Designing a minibinder against antibiotic biosynthesis monooxygenase

The target is an antibiotic biosynthesis monooxygenase, or one domain of it. Its site combines a helical stretch with neighbouring strands, and the 82-residue binder meets it with helices 2 and 3.

Target sequence: MSIVRINAITVPPDAGNELMRRFEQRVGEVETMKGFESLELLRPADGDTWFVYTRWASEADFLGWVSSPAFARGHAEASEQPVAHGAELLSFDIVLEAAPISKDAA

Starting binder: SESLFDQVKRLLKEGIRGMSERDRRTVEEFIEESREEGGESVEALENLLVGAMWFVKTYTGSYSPEFREAARRIRALLAAAQ

Co-folded model of the target and the binder:
Amino acid sequence: MSIVRINAITVPPDAGNELMRRFEQRVGEVETMKGFESLELLRPADGDTWFVYTRWASEADFLGWVSSPAFARGHAEASEQPVAHGAELLSFDIVLEAAPISKDAA
Amino acid sequence: SESLFDQVKRLLKEGIRGMSERDRRTVEEFIEESREEGGESVEALENLLVGAMWFVKTYTGSYSPEFREAARRIRALLAAAQ
Repeated sequence: MSIVRINAITVPPDAGNELMRRFEQRVGEVETMKGFESLELLRPADGDTWFVYTRWASEADFLGWVSSPAFARGHAEASEQPVAHGAELLSFDIVLEAAPISKDAA
Repeated sequence: SESLFDQVKRLLKEGIRGMSERDRRTVEEFIEESREEGGESVEALENLLVGAMWFVKTYTGSYSPEFREAARRIRALLAAAQ
């Protein structure tokens, strides 16, 4: 059963471009992790709370990423020059999904 | 005698005692899952420390003096084990 983990972060109004630049550098590493399904960086329509939305095949796969060398490399930069503050981890199981209706293969 | 992983786990548990019970359980679960995924080498334990620091920062917004001391002791322990 796939799961969603969202890191909700507060990004000052003038730091959004730097945040996006840092995520562009990270994406190539996380895509290869066991159980990785997707990552979306969501800019708020209002306010200053951004979501790093990730989807994983299992909790163990998510925790494996947090303990990985790839995670450590991506977060060494963040701990020296923070762009965001006020973090929260939101955790969900996916209990219902719907996809676009496919045309009948008949 | 106590394994290197168990020494790191103990120091991390000391450093997070000031966190809420729920948040402590989450960090402890992370520690155990990292044993399964990364093993107990010095490199794996360094990565474990980075992940634990991320969880603590995420849940509390800062590092308590107790957690900073735990992290410093873990780094010294791992340096000595190389």

Every structure and outcome here is computed, and none is measured. Each step edits the incumbent, the best design so far. Edited positions always belong to the binder.

Step 1. Problem: The edits are F to G at position 30, which packs against target L63, V66 and S67 from helix 2, and T to E at position 58, which meets target A87, E88 and L89 from helix 3. Any predicted binding penalty? Solution: Yes, a penalty. The variant cannot be placed reliably. Lost packing, a floppier helix or repulsion from target E88 could each contribute.

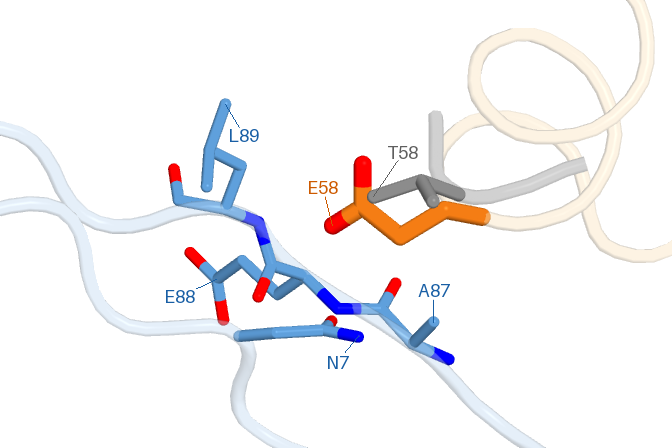
T to E at position 58, overlaid on the earlier pose, with the old side chain gray, the new orange, and target N7, A87, E88 and L89 blue. Each close-up shows one of several predicted models, with close polar atoms joined by dashes; the text goes by what most predictions agree on, which may be fewer bonds.

Step 2. Problem: Does T to S at position 58 alone, against target A87, E88 and L89, give the target a stronger predicted partner? Solution: No, an equivalent one, so the incumbent stays. Serine only grazes those residues, while binder F55 gains contact with target L89. Threonine's methyl group seems dispensable.

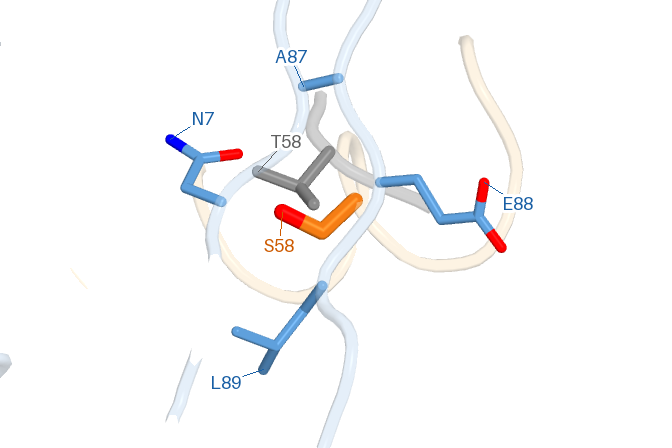
T to S at position 58, with target N7, A87, E88 and L89.

Step 3. Problem: Helix 2 takes E to V at position 33, which rests on target A60 and L63, and G to Y at position 38, which has no steady contact. Is predicted binding preserved? Solution: Preserved and greatly improved, and both edits carry forward. V33 keeps target L63. Y38 hydrogen-bonds to the target's G64 backbone and lies against its S67, S68 and P69, while binder N47 loses target S68. Both the added ring and a nonpolar neighbour for target L63 may help.

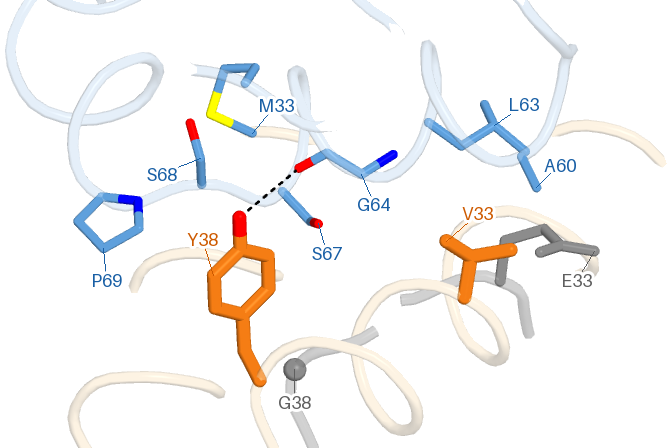
G to Y at position 38 and E to V at position 33, with target L63, G64 and S67 to P69.

Step 4. Problem: The edits are S to H at position 34, which brushes target S67 from helix 2, and T to N at position 58, which contacts target E88 and L89. Weaker or stronger in prediction? Solution: Much weaker. H34 hydrogen-bonds to the target's S67 backbone, and N58 to its N7 and the backbone of its E88 and L89. These bonds may not repay the cost of burying polar groups.

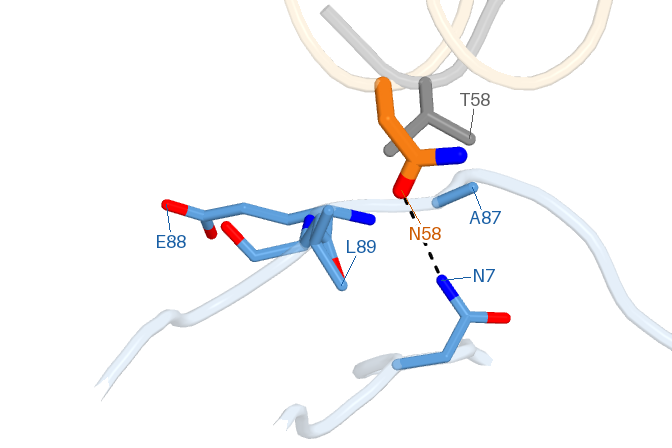
T to N at position 58, with target N7, A87, E88 and L89.

Step 5. Problem: Helix 3 takes F to V at position 55, where the ring sits against target F62, L63 and V66. Does the variant retain less predicted affinity? Solution: Yes, far less. Valine just reaches target V66. Lost packing may matter, as may valine's branching near the backbone, which suits helices poorly.

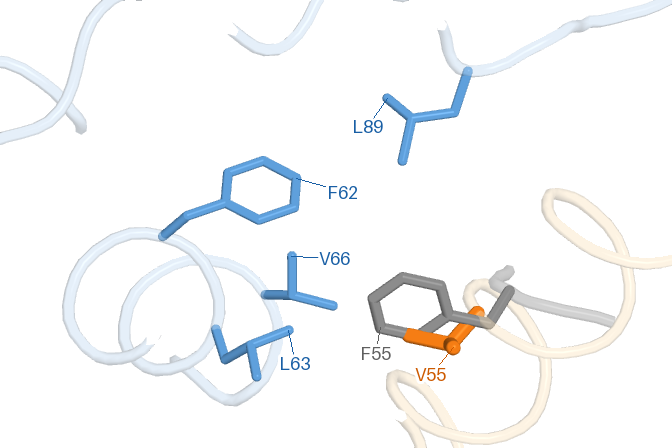
F to V at position 55, with target F62, L63, V66 and L89.

Step 6. Problem: What binding outcome is expected from V to W at position 33, which touches target L63, with N to Q at position 47, which touches target A72 from helix 3? Solution: Likely severely impaired. No dependable complex emerges. Tryptophan may be too bulky here, but the edits are not tested separately.

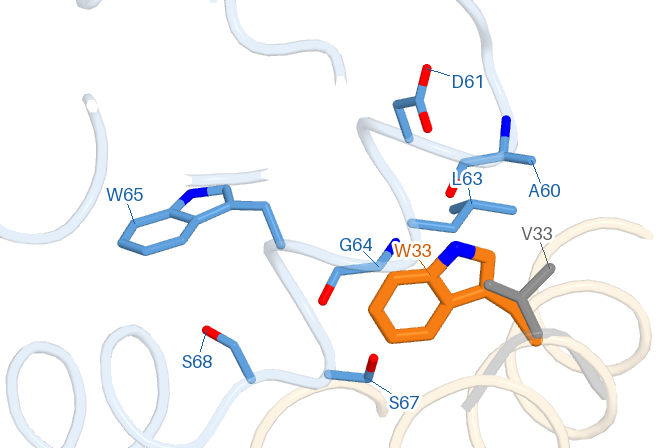
V to W at position 33, overlaid on the earlier pose, with target A60, L63, G64 and S67.

Step 7. Problem: Any predicted binding penalty from F to W at position 30, which packs against target L63, V66 and S67? Solution: Yes, a penalty. W30 still meets target L63 and V66, and hydrogen-bonds to the target's S67 and L63 backbone, but binder F55 loses target L63. The larger ring may disturb neighbouring packing.

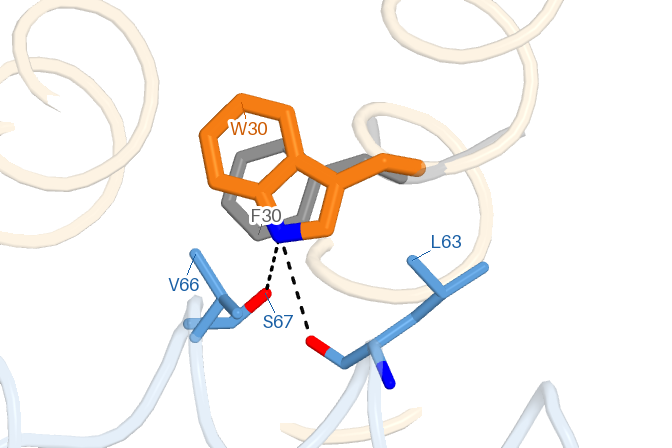
F to W at position 30, with target L63, V66 and S67.

Step 8. Problem: The edits are F to L at position 30, against target L63, V66 and S67, and Y to L at position 59, which grazes target L89 from helix 3. Does the target get a stronger predicted partner? Solution: Yes, and it becomes the incumbent. L30 keeps target L63 and V66, while L59 has no steady contact. Binder Y38, N47 and F55 gain packing against target G64, S68 and L89 respectively, so the smaller side chains may let the helices settle closer.

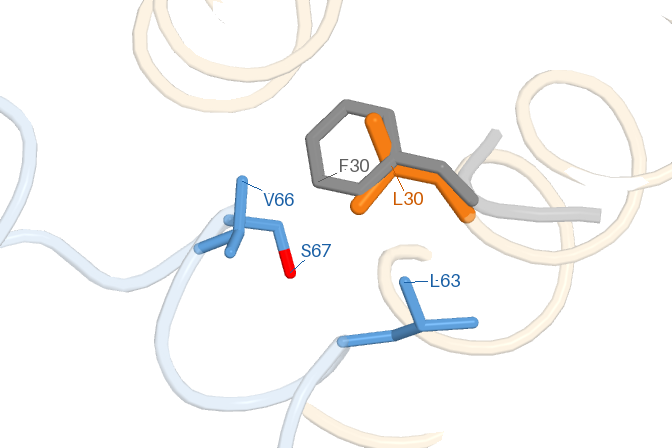
F to L at position 30, with target L63, V66 and S67.

Step 9. Problem: Is predicted binding preserved with only S to H at position 34, where serine brushes target S67? Solution: No, it is sharply reduced. H34 hydrogen-bonds to both the backbone and side chain of target S67, but binder Y38 loses its packing there. Histidine probably crowds this spot, which could also account for step 4.

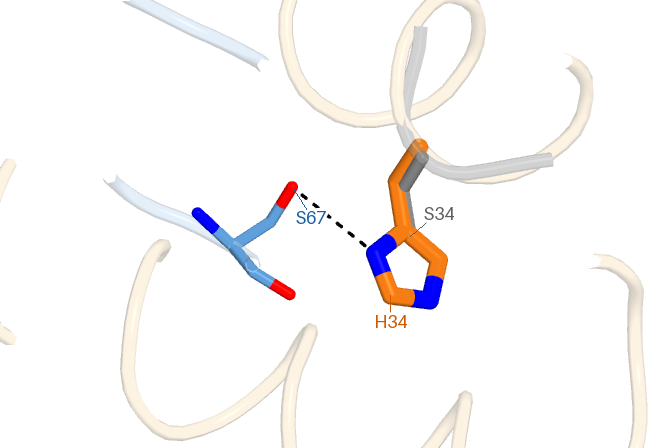
S to H at position 34, with target S67.

Step 10. Problem: The edits are Y to Q at position 38, which covers target G64 and S67 to P69, and F to V at position 55, which meets target F62, L63, V66 and L89. Weaker or stronger in prediction? Solution: Neither, so the incumbent stays. Both new residues make only glancing contact. Binder L30 gains target S67, while binder E37 loses its salt bridge to target K34 and nears the like-charged target D61. The contacts do not explain this tolerance, especially after step 5.

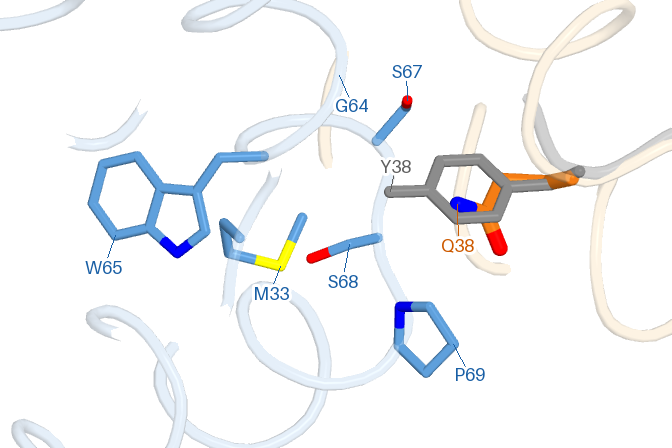
Y to Q at position 38, with target G64 and S67 to P69.

Step 11. Problem: Does the variant with F to W at position 55, facing target F62, L63, V66 and L89, retain less predicted affinity? Solution: No, about the same, and the edit is not kept. W55 holds all of these but V66, and binder T58 loses target A87. There appears to be room for a larger ring, without benefit.

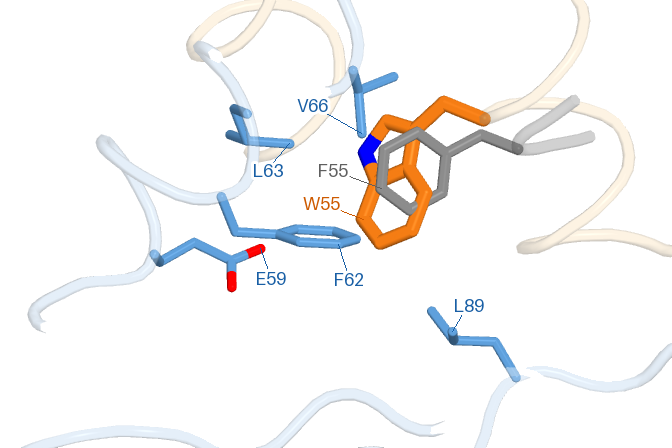
F to W at position 55, with target F62, L63, V66 and L89.

Step 12. Problem: What binding outcome is expected from L to F at position 30, against target L63 and V66, with S to H at position 34, which skims target S67? Solution: Likely greatly impaired. Both new rings contact target S67, and H34 hydrogen-bonds to it. Binder N47 and W54 lose target S68 and L89 respectively. Step 9 makes histidine the likelier cause.

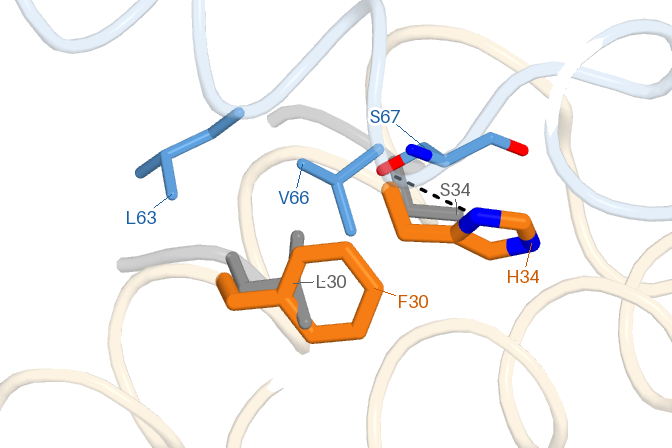
L to F at position 30 and S to H at position 34, with target L63, V66 and S67.

Step 13. Problem: The edits are L to Q at position 30, against target L63 and V66, and K to V at position 57, which grazes target A87 from helix 3. Any predicted binding penalty? Solution: Yes, a penalty. Q30 trades its packing for a hydrogen bond to target S67, and V57 has no steady contact. A polar amide probably suits the hydrophobic patch poorly, though valine may contribute.

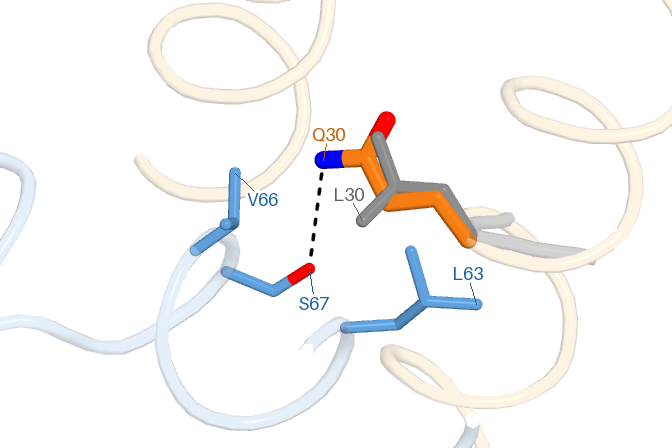
L to Q at position 30, with target L63, V66 and S67.

Step 14. Problem: The edits are Y to R at position 38, over target G64 and S67 to P69, and F to A at position 55, against target F62, L63, V66 and L89. Does the target get a stronger predicted partner? Solution: No, an equivalent one, which is not kept. A55 loses contact, while R38 hydrogen-bonds to the target's G64 backbone and S67 and lies along its S68 and P69. Binder L30 and N47 gain target S67 and P69 respectively, so gains may offset losses.

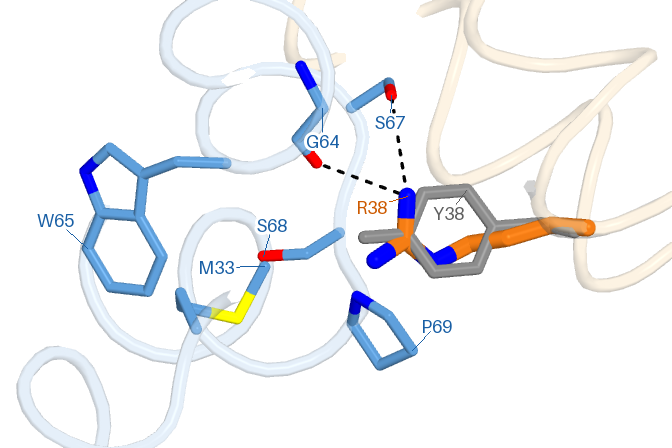
Y to R at position 38, with target G64 and S67 to P69.

Step 15. Problem: Is predicted binding preserved with K to Q at position 57, where lysine just reaches target A87? Solution: Yes, essentially preserved, and the incumbent stays. Glutamine makes the same faint contact, suggesting a peripheral position.

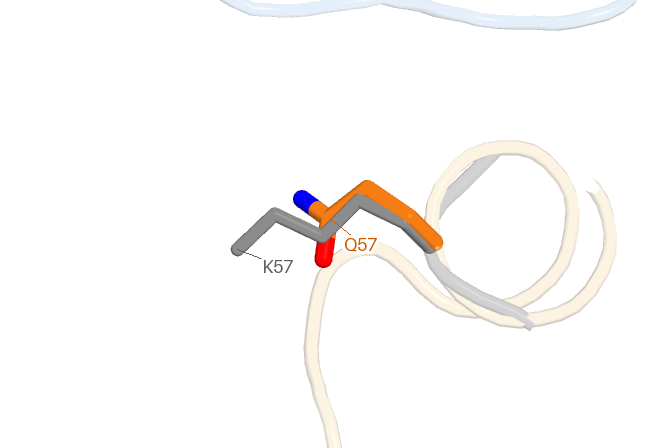
K to Q at position 57, with no target residue close enough to draw.

Step 16. Problem: Helix 3 takes L to E at position 48, which brushes target S67, and F to R at position 55, against target F62, L63, V66 and L89. Weaker or stronger in prediction? Solution: Much weaker, with no reliable placement. Arginine may bring charge into a hydrophobic patch, and glutamate may upset the binder's own packing.

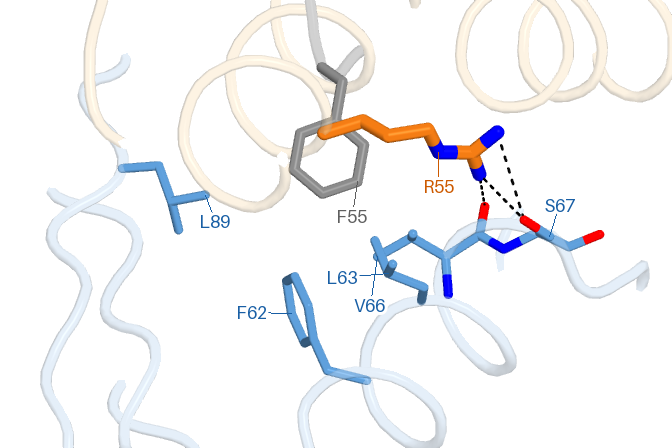
F to R at position 55, overlaid on the earlier pose, with target F62, L63, V66 and L89.

Step 17. Problem: Does the variant with F to L at position 55, again facing target F62, L63, V66 and L89, retain less predicted affinity? Solution: No, it holds more and becomes the incumbent. L55 only skims target L63 and L89, and binder W54 loses target L89. Leucine suits helices well, but the contacts do not explain the gain.

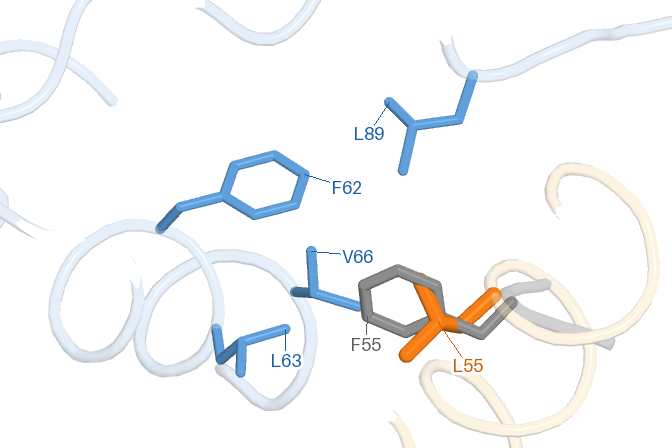
F to L at position 55, with target F62, L63, V66 and L89.

Step 18. Problem: Helix 3 takes G to Y at position 51, which grazes target V66 and F71, and T to I at position 58, which lies along target A87 to L89 and shares a backbone hydrogen bond with target L89. What binding outcome is expected? Solution: Likely severely impaired. No dependable complex is found. Tyrosine may not fit where glycine sits, and isoleucine removes a hydroxyl beside the target strand.

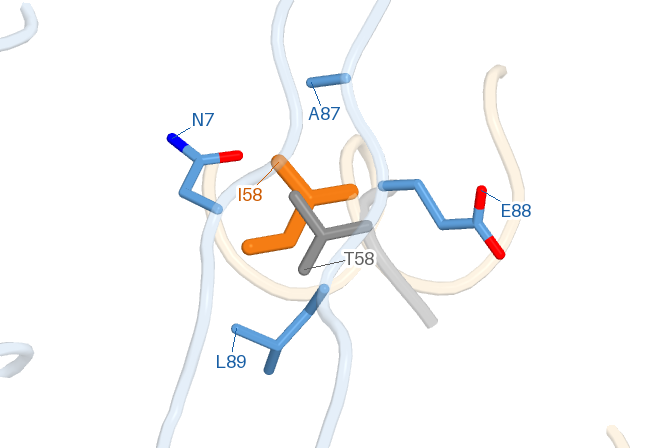
T to I at position 58, overlaid on the earlier pose, with target N7 and A87 to L89.

Step 19. Problem: Helix 2 takes E to K at position 29, which touches target L63 near the like-charged target E59, and S to A at position 34, which brushes target S67. Any predicted binding penalty? Solution: None, and no bonus either, so the incumbent stays. K29 rests on target A60 and L63, and A34 still brushes target S67. The charge repulsion seems to cost little.

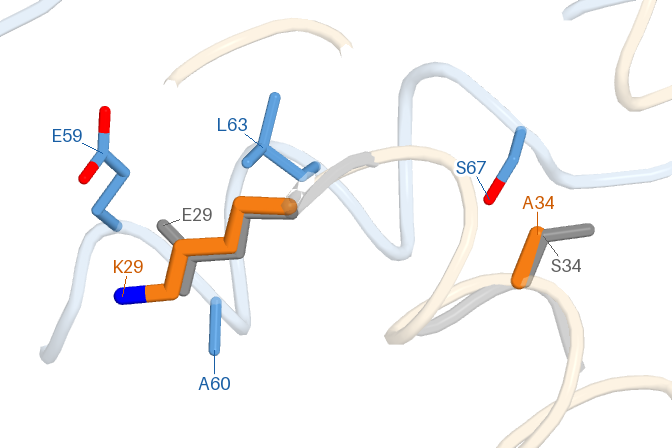
E to K at position 29 and S to A at position 34, with target E59, A60, L63 and S67.

The best design is the incumbent from step 17. It differs from the start by L30, V33, Y38, L55 and L59, and is predicted to bind far better.

Final binder: SESLFDQVKRLLKEGIRGMSERDRRTVEELIEVSREEYGESVEALENLLVGAMWLVKTLTGSYSPEFREAARRIRALLAAAQ

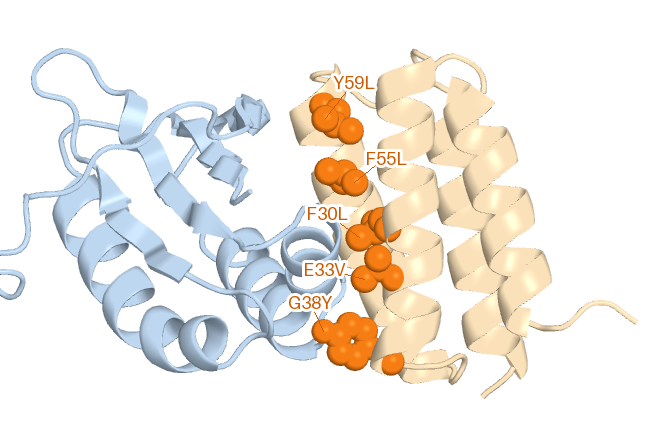
The final complex, with the target pale blue, the binder pale orange and side chains that differ from the start as orange spheres.

The predictions favor moderately sized hydrophobic side chains around target L63 and V66: leucine at binder positions 30 and 55, and valine at 33. Of these, only leucine at 55 is tested alone. At position 38 they favor a side chain that reaches target G64 to P69, with tyrosine retained and arginine or glutamine tolerated in paired edits.

Binder W54, never edited, spans target N7, F62, V66, F71 and H75. Binder N47 and V50 cover target A72, and binder E37 pairs with target K34. Position 58 suits a small hydroxyl side chain against the target strand, and position 34 does best kept small.

The predictions disfavor histidine at 34, tryptophan at 30 and, as a lone edit, valine at 55. Paired edits also caution against glycine or glutamine at 30, bulk at 33 or 51, and charge at 48, 55 or 58. Overall, they favor a comfortable fit over extra hydrogen bonds.